# Side-chain substitutions in a minibinder against cofilin-2

The target was cofilin-2 from Epinephelini.

Target sequence: MSSGVQVSDAVKLLFEEMKVMKKDADECQRLRFAMFLIADGAIIVDKVVREKDLEGVENRFQYFRGMLDDKTCRYVLYDCHYENDECSKKEDLVFFMWAPDNADIKEKMAYASSKGPLGKVFSGVKFVKQINDPGEYHLDYFADLLGKNTVTIEGCSVKCSHKKGH

Starting minibinder: QEDEERERFRRFFRRIFREFEEVLEEYEDDEIAYEKLVEVLERYGLDFDEDEEEQARRFFEGFKEAYENGEDFDDFERVFVQ

A model of the two together, with the target as the first chain:
Amino acid sequence: MSSGVQVSDAVKLLFEEMKVMKKDADECQRLRFAMFLIADGAIIVDKVVREKDLEGVENRFQYFRGMLDDKTCRYVLYDCHYENDECSKKEDLVFFMWAPDNADIKEKMAYASSKGPLGKVFSGVKFVKQINDPGEYHLDYFADLLGKNTVTIEGCSVKCSHKKGH
Amino acid sequence: QEDEERERFRRFFRRIFREFEEVLEEYEDDEIAYEKLVEVLERYGLDFDEDEEEQARRFFEGFKEAYENGEDFDDFERVFVQ
Repeated sequence: MSSGVQVSDAVKLLFEEMKVMKKDADECQRLRFAMFLIADGAIIVDKVVREKDLEGVENRFQYFRGMLDDKTCRYVLYDCHYENDECSKKEDLVFFMWAPDNADIKEKMAYASSKGPLGKVFSGVKFVKQINDPGEYHLDYFADLLGKNTVTIEGCSVKCSHKKGH
Repeated sequence: QEDEERERFRRFFRRIFREFEEVLEEYEDDEIAYEKLVEVLERYGLDFDEDEEEQARRFFEGFKEAYENGEDFDDFERVFVQ
């Protein structure tokens, strides 16, 4: 028997929707941020954000941060839109486990034990990370993981103390 | 003061995880190994009620899988830091 919590079909279907960009898909329906939780022995969908939900949002990176509770755990799939220093616009799916230090230790243990199995279901993502310090959710941290030449994430400038001009 | 206390807890939990490895090296029977792992957790103040047994077993299975695959335990250790 496989270890870990059962991953619901809804989670697998949502991952496939996020991973495979359909050429004729309606952009306003595009999934941008998906949160999952453990309930009753299964990983299930908690909340999703689509492009249409972001109309009028000035700072999307911080909007997504606002969905994360500093005292509870979540798994997150994030369709991260960013630019490099050659004006190349990129979109990459990232997986992270939000397990903040102030969350209940037994909750954090449950999420840690299923992170590996879930990561195998979420194959082909740009990176996989565990976030325990809420302060690690910021532009500089994500930019380092996406590539050191990243200059914007979600339209916000990444602060850089060392920048080469061309 | 808080940084010194956090570092002391981090070293403390690193010892706990060495005990977990010893349990898996010594006991091949999963039920016995699970019981020994729970004993280690209880000695360090983390008790599991009857309603929490499934959570404890899932942690054991996740840790055992990581151990068998030769994975490091940094992510598992990190969850015990408060």

All structures and outcomes were computed rather than measured, so every statement about binding is a prediction from a modelled interface.

## Helix 4 and the contacts around target Lys106 and Met109

Each design was compared with the template, the best sequence up to that point, which at first was the starting minibinder. E52H+R78Y weakened the modelled interaction. Binder Glu52 and Arg78 had formed salt bridges with target Lys106 and Asp101, respectively. No reliable pose emerged, but the replacements could not supply the same charges, a plausible cause.

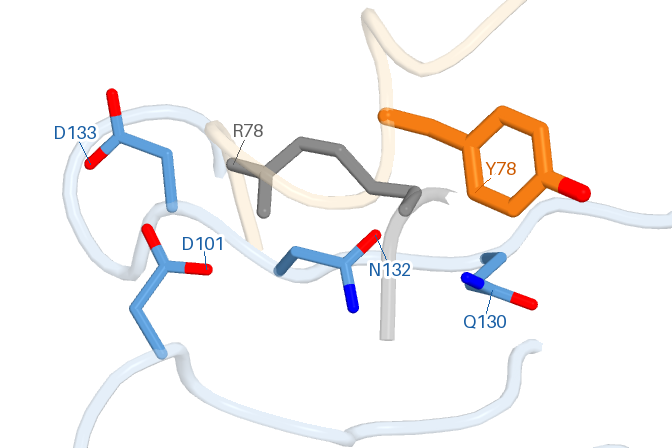
R78Y, laid onto the template's pose near target Asp101 and Asn132, with the old side chain gray, the new one orange and target residues blue. Only one of the repeated predictions is pictured each time, with dashes for its possible hydrogen bonds; some don't hold up in repeat predictions, and the text doesn't count them.

With R78V+V79L, the modelled interaction became much weaker, and the binder could not be placed with confidence. Valine lacked the reach and charge with which binder Arg78 had met target Asp101. Leucine may also have crowded the site where binder Val79 had rested against target Lys108 and Met109.

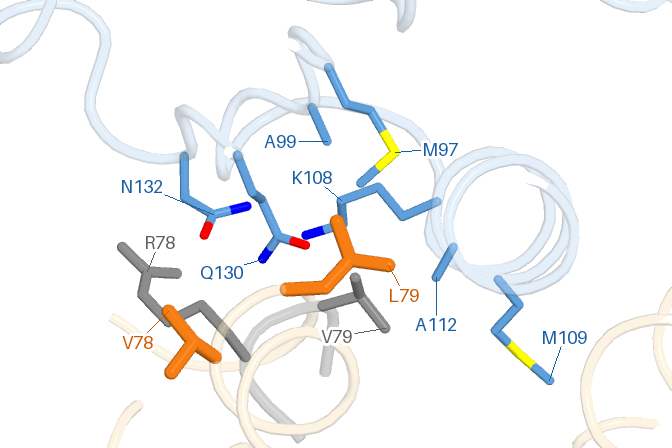
R78V and V79L near target Lys108, Met109 and Asn132.

F59Q+V81G also weakened the modelled interaction sharply, leaving the pose uncertain. Binder Phe59 had covered target Met109, a nonpolar partner less suited to glutamine. Binder Val81 had hydrogen-bonded to target Lys108 through its backbone, which glycine may have made too flexible.

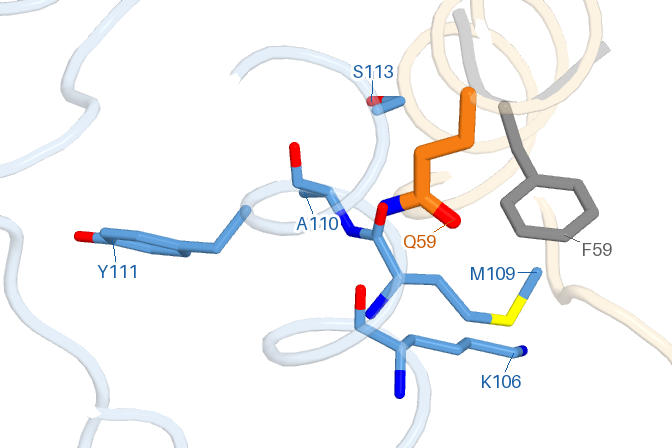
F59Q, laid onto the template's pose near target Met109 and Ala110.

A much weaker modelled interaction followed L46H+E52R+V81L. Binder Leu46 had lain against target Lys106 and Met109, and histidine made that position more polar. Arginine at binder position 52 may have turned attraction to target Lys106 into repulsion. Without a dependable pose, neither effect could be separated from that of enlarging binder Val81.

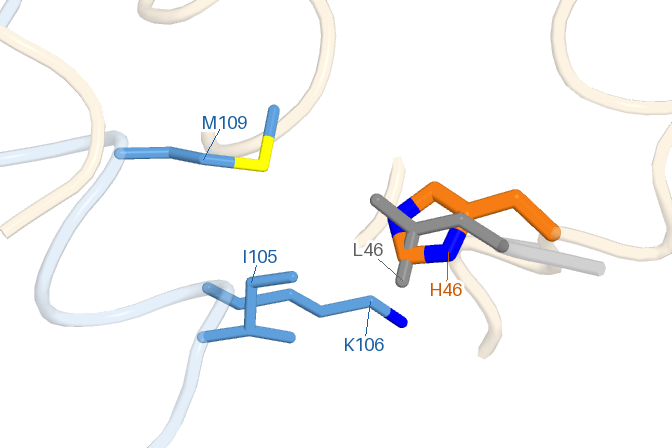
L46H, laid onto the template's pose near target Ile105, Lys106 and Met109.

F76S+F80Y+Q82K left the modelled interaction far weaker and the placement unresolved. Binder Phe76 had contacted target Ala112 and Ser113, while binder Phe80 had met target Ile105 and Met109. Removing one ring and adding a hydroxyl to the other probably impaired this largely nonpolar packing. Binder Gln82 had only grazed the target.

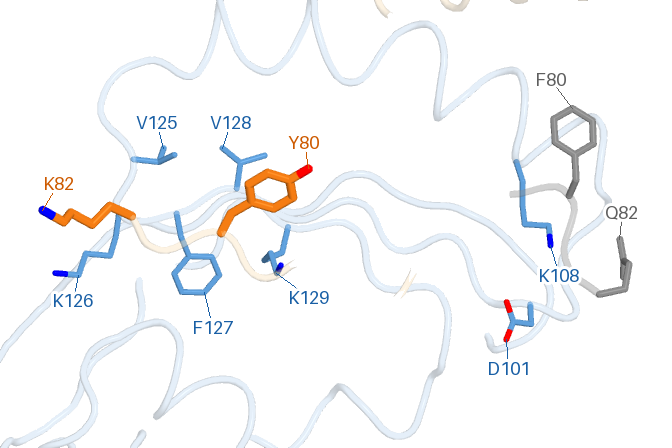
F80Y and Q82K, laid onto the template's pose, with target Asp101, Lys108 and Val125 to Lys129.

## Helix 3 and the target's N-terminus

Under E54R+E65D+F76L, the modelled interaction weakened greatly, again without a trustworthy pose. Binder Glu65 had hydrogen-bonded to target Ser3 and paired with target Lys120, and the shorter aspartate may have fallen short of them. Leucine kept binder position 76 nonpolar but gave up the flat ring. Binder Glu54 had had no stable partner on the target.

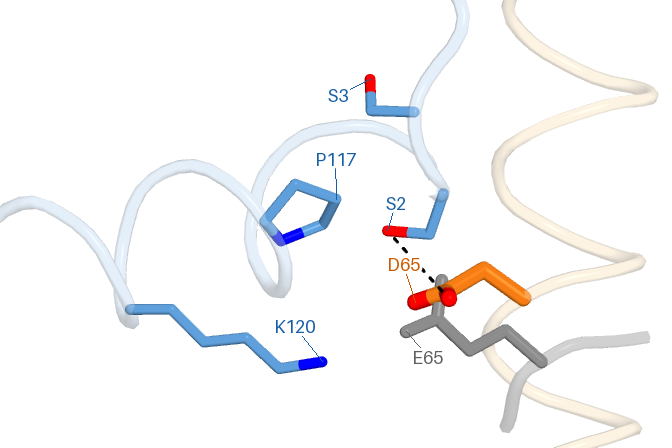
E65D near target Ser3 and Lys120.

F48M+R58E made the modelled interaction much weaker and yielded no convincing pose. Binder Arg58 had donated a hydrogen bond to the backbone of target Gly4 and leaned on target Val5; a glutamate side chain could not act as that donor. Flexible methionine may also have fitted target Lys106 and Met109 less well than binder Phe48 had.

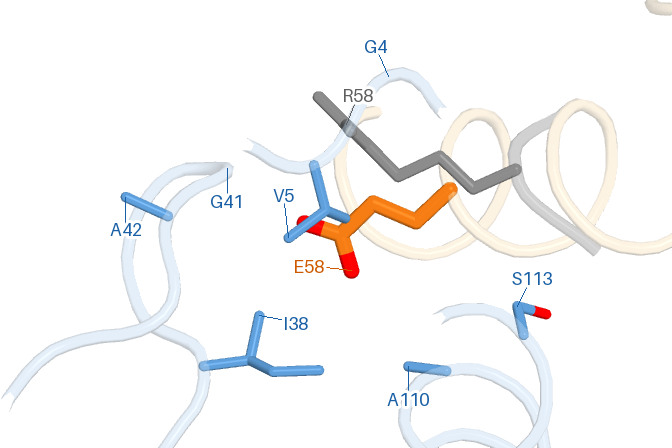
R58E near target Gly4, Val5 and Ser113.

F20M+E61M made the modelled interaction much stronger and became the template. Binder position 20 made no lasting target contact in either form, and binder Met61 lay against target Ser3, as glutamate had. Elsewhere, binder Gln55 gained contact with target Ala110, binder Arg57 reached target Met1, and binder Arg58 added a hydrogen bond to the backbone of target Ser2. Binder Val81 lost its bond to target Lys108. An uncharged side chain at position 61 may have let the target's N-terminus settle against helix 3, although neither substitution was tested alone.

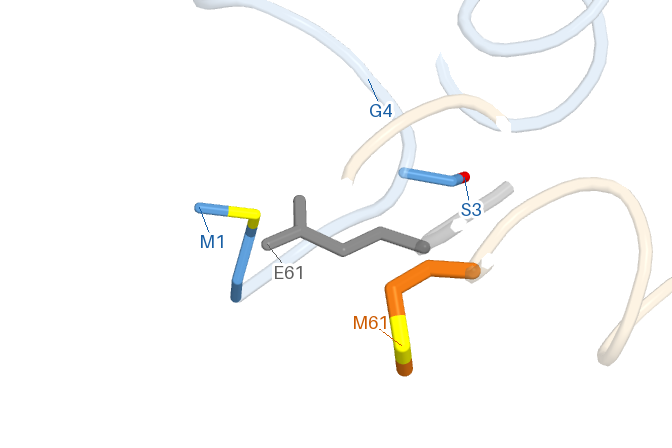
E61M near target Met1, Ser3 and Gly4.

## The binder's loop and aromatic residues

Made on this new template, D47Y+F59Q+F76S greatly weakened the modelled interaction. The binder adopted a different pose. Its residue 47, formerly hydrogen-bonded through the backbone to target Lys106, now met target Ser113, Gly116, Pro117 and Lys120. Binder Gln59 touched target Lys108 instead of Met109, and binder Ser76 lost the contact with target Ala112. The two phenylalanines may have helped to fix the original orientation.

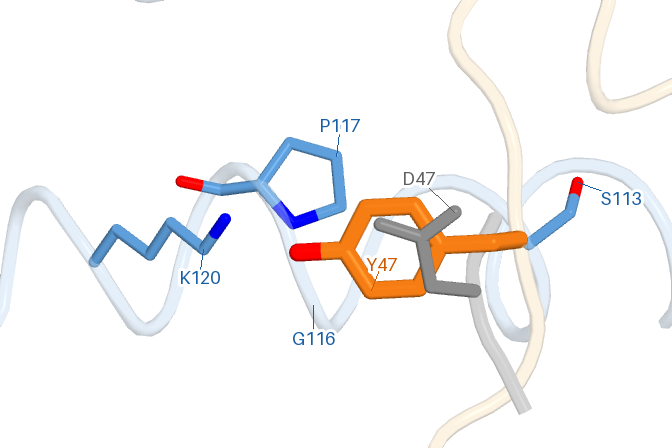
D47Y near target Ser113, Gly116, Pro117 and Lys120, with the old binder laid onto the new pose.

The modelled interaction was also far weaker with F48A+F80Y, and the pose again changed. Binder Ala48 kept none of the phenylalanine's packing against target Lys106 and Met109. Binder Tyr80 left target Ile105 and Met109 and merely brushed target Ile38 to Asp40. Both substitutions had altered rings around target Met109, suggesting that this residue needed a bulky, nonpolar cover.

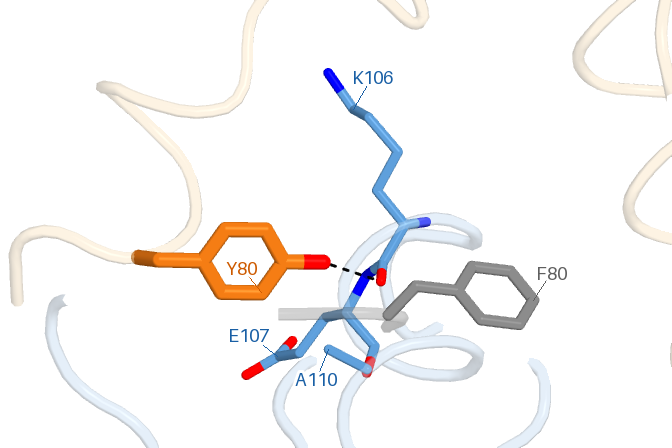
F80Y with target Lys106, Glu107 and Ala110, the old binder laid onto the new pose.

## The region around target Asp101, Lys115 and Gln130

L46N+D75N+R78M weakened the modelled interaction considerably. Binder Asn46 scarcely reached target Ile105, against which leucine had packed in this template. Binder Asn75 bonded to the backbone of target Ala112 but lost the salt bridge to target Lys115 and the hydrogen bond to target Gln130. Binder Met78 found new packing, including against target Met97 and Ala99, yet gave up the salt bridge to target Asp101. Binder Asp72 also lost its pairing with target Lys115, and binder Phe80 left target Ile105. The added packing apparently did not offset these losses.

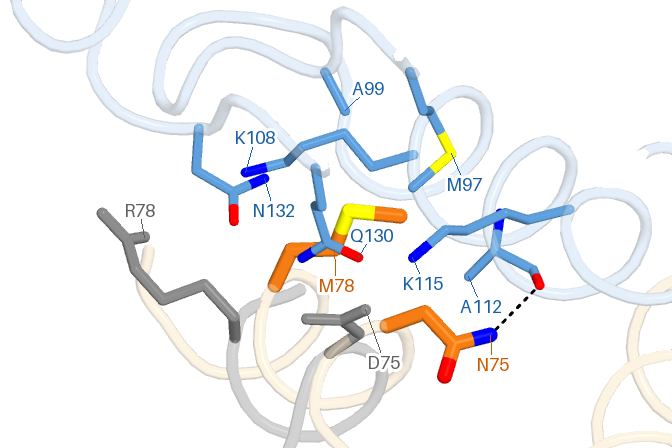
R78M and D75N near target Met97, Ala99, Lys115 and Gln130.

E42D+R78G+Q82N gave a far weaker modelled interaction and no credible pose. Binder Glu42 and Gln82 had made little or no target contact, so the likeliest cause was the loss of binder Arg78, the partner of target Asp101 and Asn132. Glycine may also have destabilized helix 4.

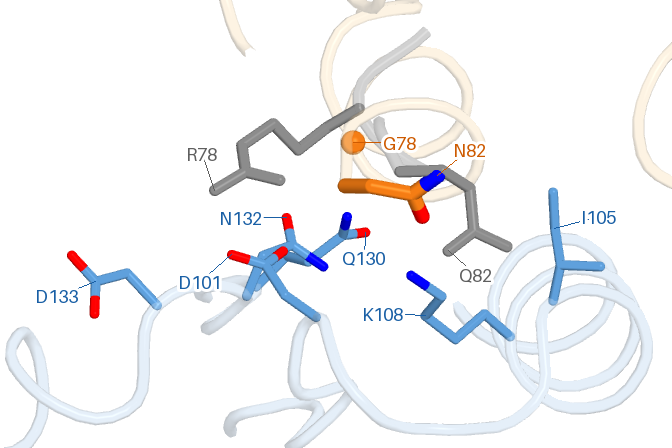
R78G and Q82N near target Asp101, Lys108 and Asn132.

With Q55R+R57Y+D75M, the modelled interaction fell steeply and the binder's position was undetermined. Binder Gln55 had hydrogen-bonded to the backbone of target Lys106, so arginine may have brought like charges together. Binder Arg57 had touched target Met1, and methionine could not reproduce the salt bridge between binder Asp75 and target Lys115.

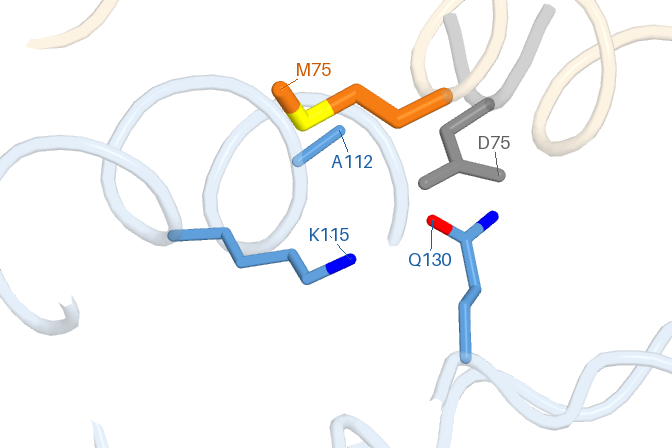
D75M near target Ala112, Lys115 and Gln130.

L46Y+D72E+D75S produced a much weaker modelled interaction. Binder Tyr46 still rested on target Ile105, and binder Ser75 hydrogen-bonded to target Lys115 and Gln130. However, the salt bridges from binder Asp72 and Asp75 to target Lys115 disappeared, as did packing against target Ala110 and Met1. Neutral hydrogen bonds seemed a poor replacement for charge pairing here.

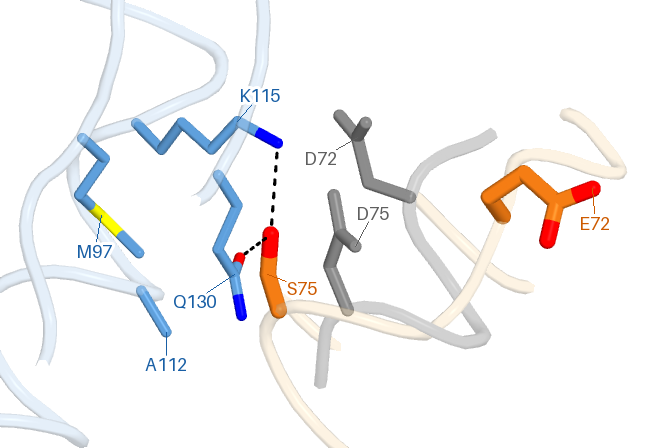
D75S and D72E near target Lys115 and Gln130.

## Helix 3 and target Ser113

R6V+K36E+G62A strengthened the modelled interaction and was retained. Binder positions 6 and 36 had no persistent target contact before or after. Binder Gly62 had only skimmed target Ser3, whereas alanine packed against target Ser113. Binder Val81 regained its backbone bond to target Lys108, while binder Arg57 left target Met1. The added methyl group may have filled a small gap and stiffened helix 3, though the distant substitutions could also have contributed.

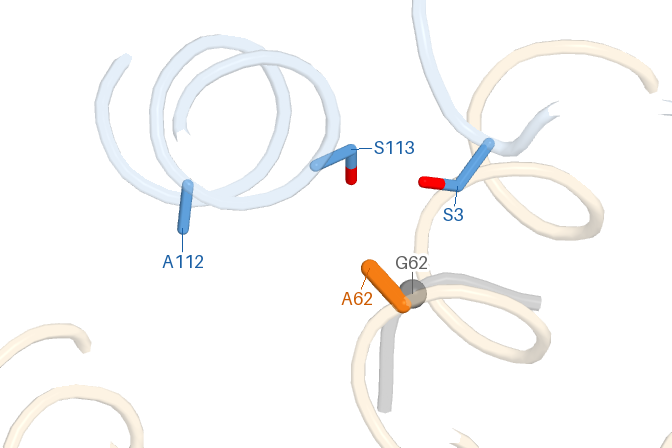
G62A near target Ser3, Ala112 and Ser113.

## Requirements of the interface

The best design carried R6V+F20M+K36E+E61M+G62A. Its interface was predicted with confidence, and its modelled interaction was much stronger than that of the starting minibinder.

Final sequence: QEDEEVERFRRFFRRIFREMEEVLEEYEDDEIAYEELVEVLERYGLDFDEDEEEQARRFFMAFKEAYENGEDFDDFERVFVQ

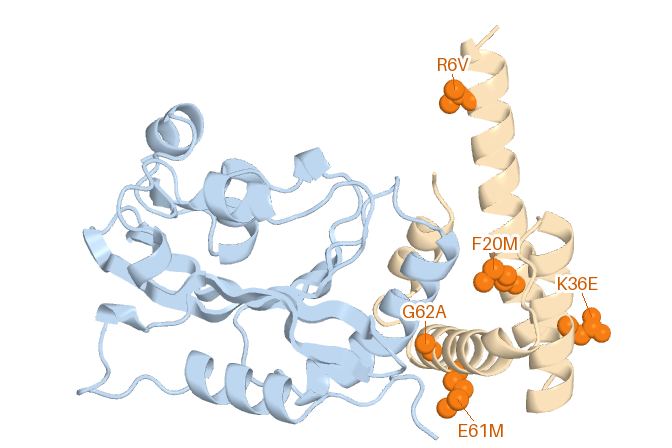
The final complex, with the target pale blue, the binder pale orange and the side chains differing from the start as orange spheres.

Because substitutions always came in groups, the preference at any one position remained an inference. The predictions favoured a nonpolar core over target Ile105, Met109 and Ala112, supplied by binder Leu46, Phe48, Phe59, Phe76, Val79 and Phe80. Around it they favoured complementary charges: binder Glu52 for target Lys106, binder Asp75 for target Lys115, and binder Arg78 for target Asp101. They also favoured hydrogen-bond donors facing the target's backbone, with binder Arg58 at target Ser2 and Gly4, and binder Gln55 at target Lys106. Small, nonpolar binder Ala62 appeared to suit target Ser113, and uncharged binder Met61 to suit target Ser3.

The predictions argued against shrinking the core phenylalanines or making them more polar, and against neutralizing or reversing the salt-bridging charges, even where the replacement found new contacts.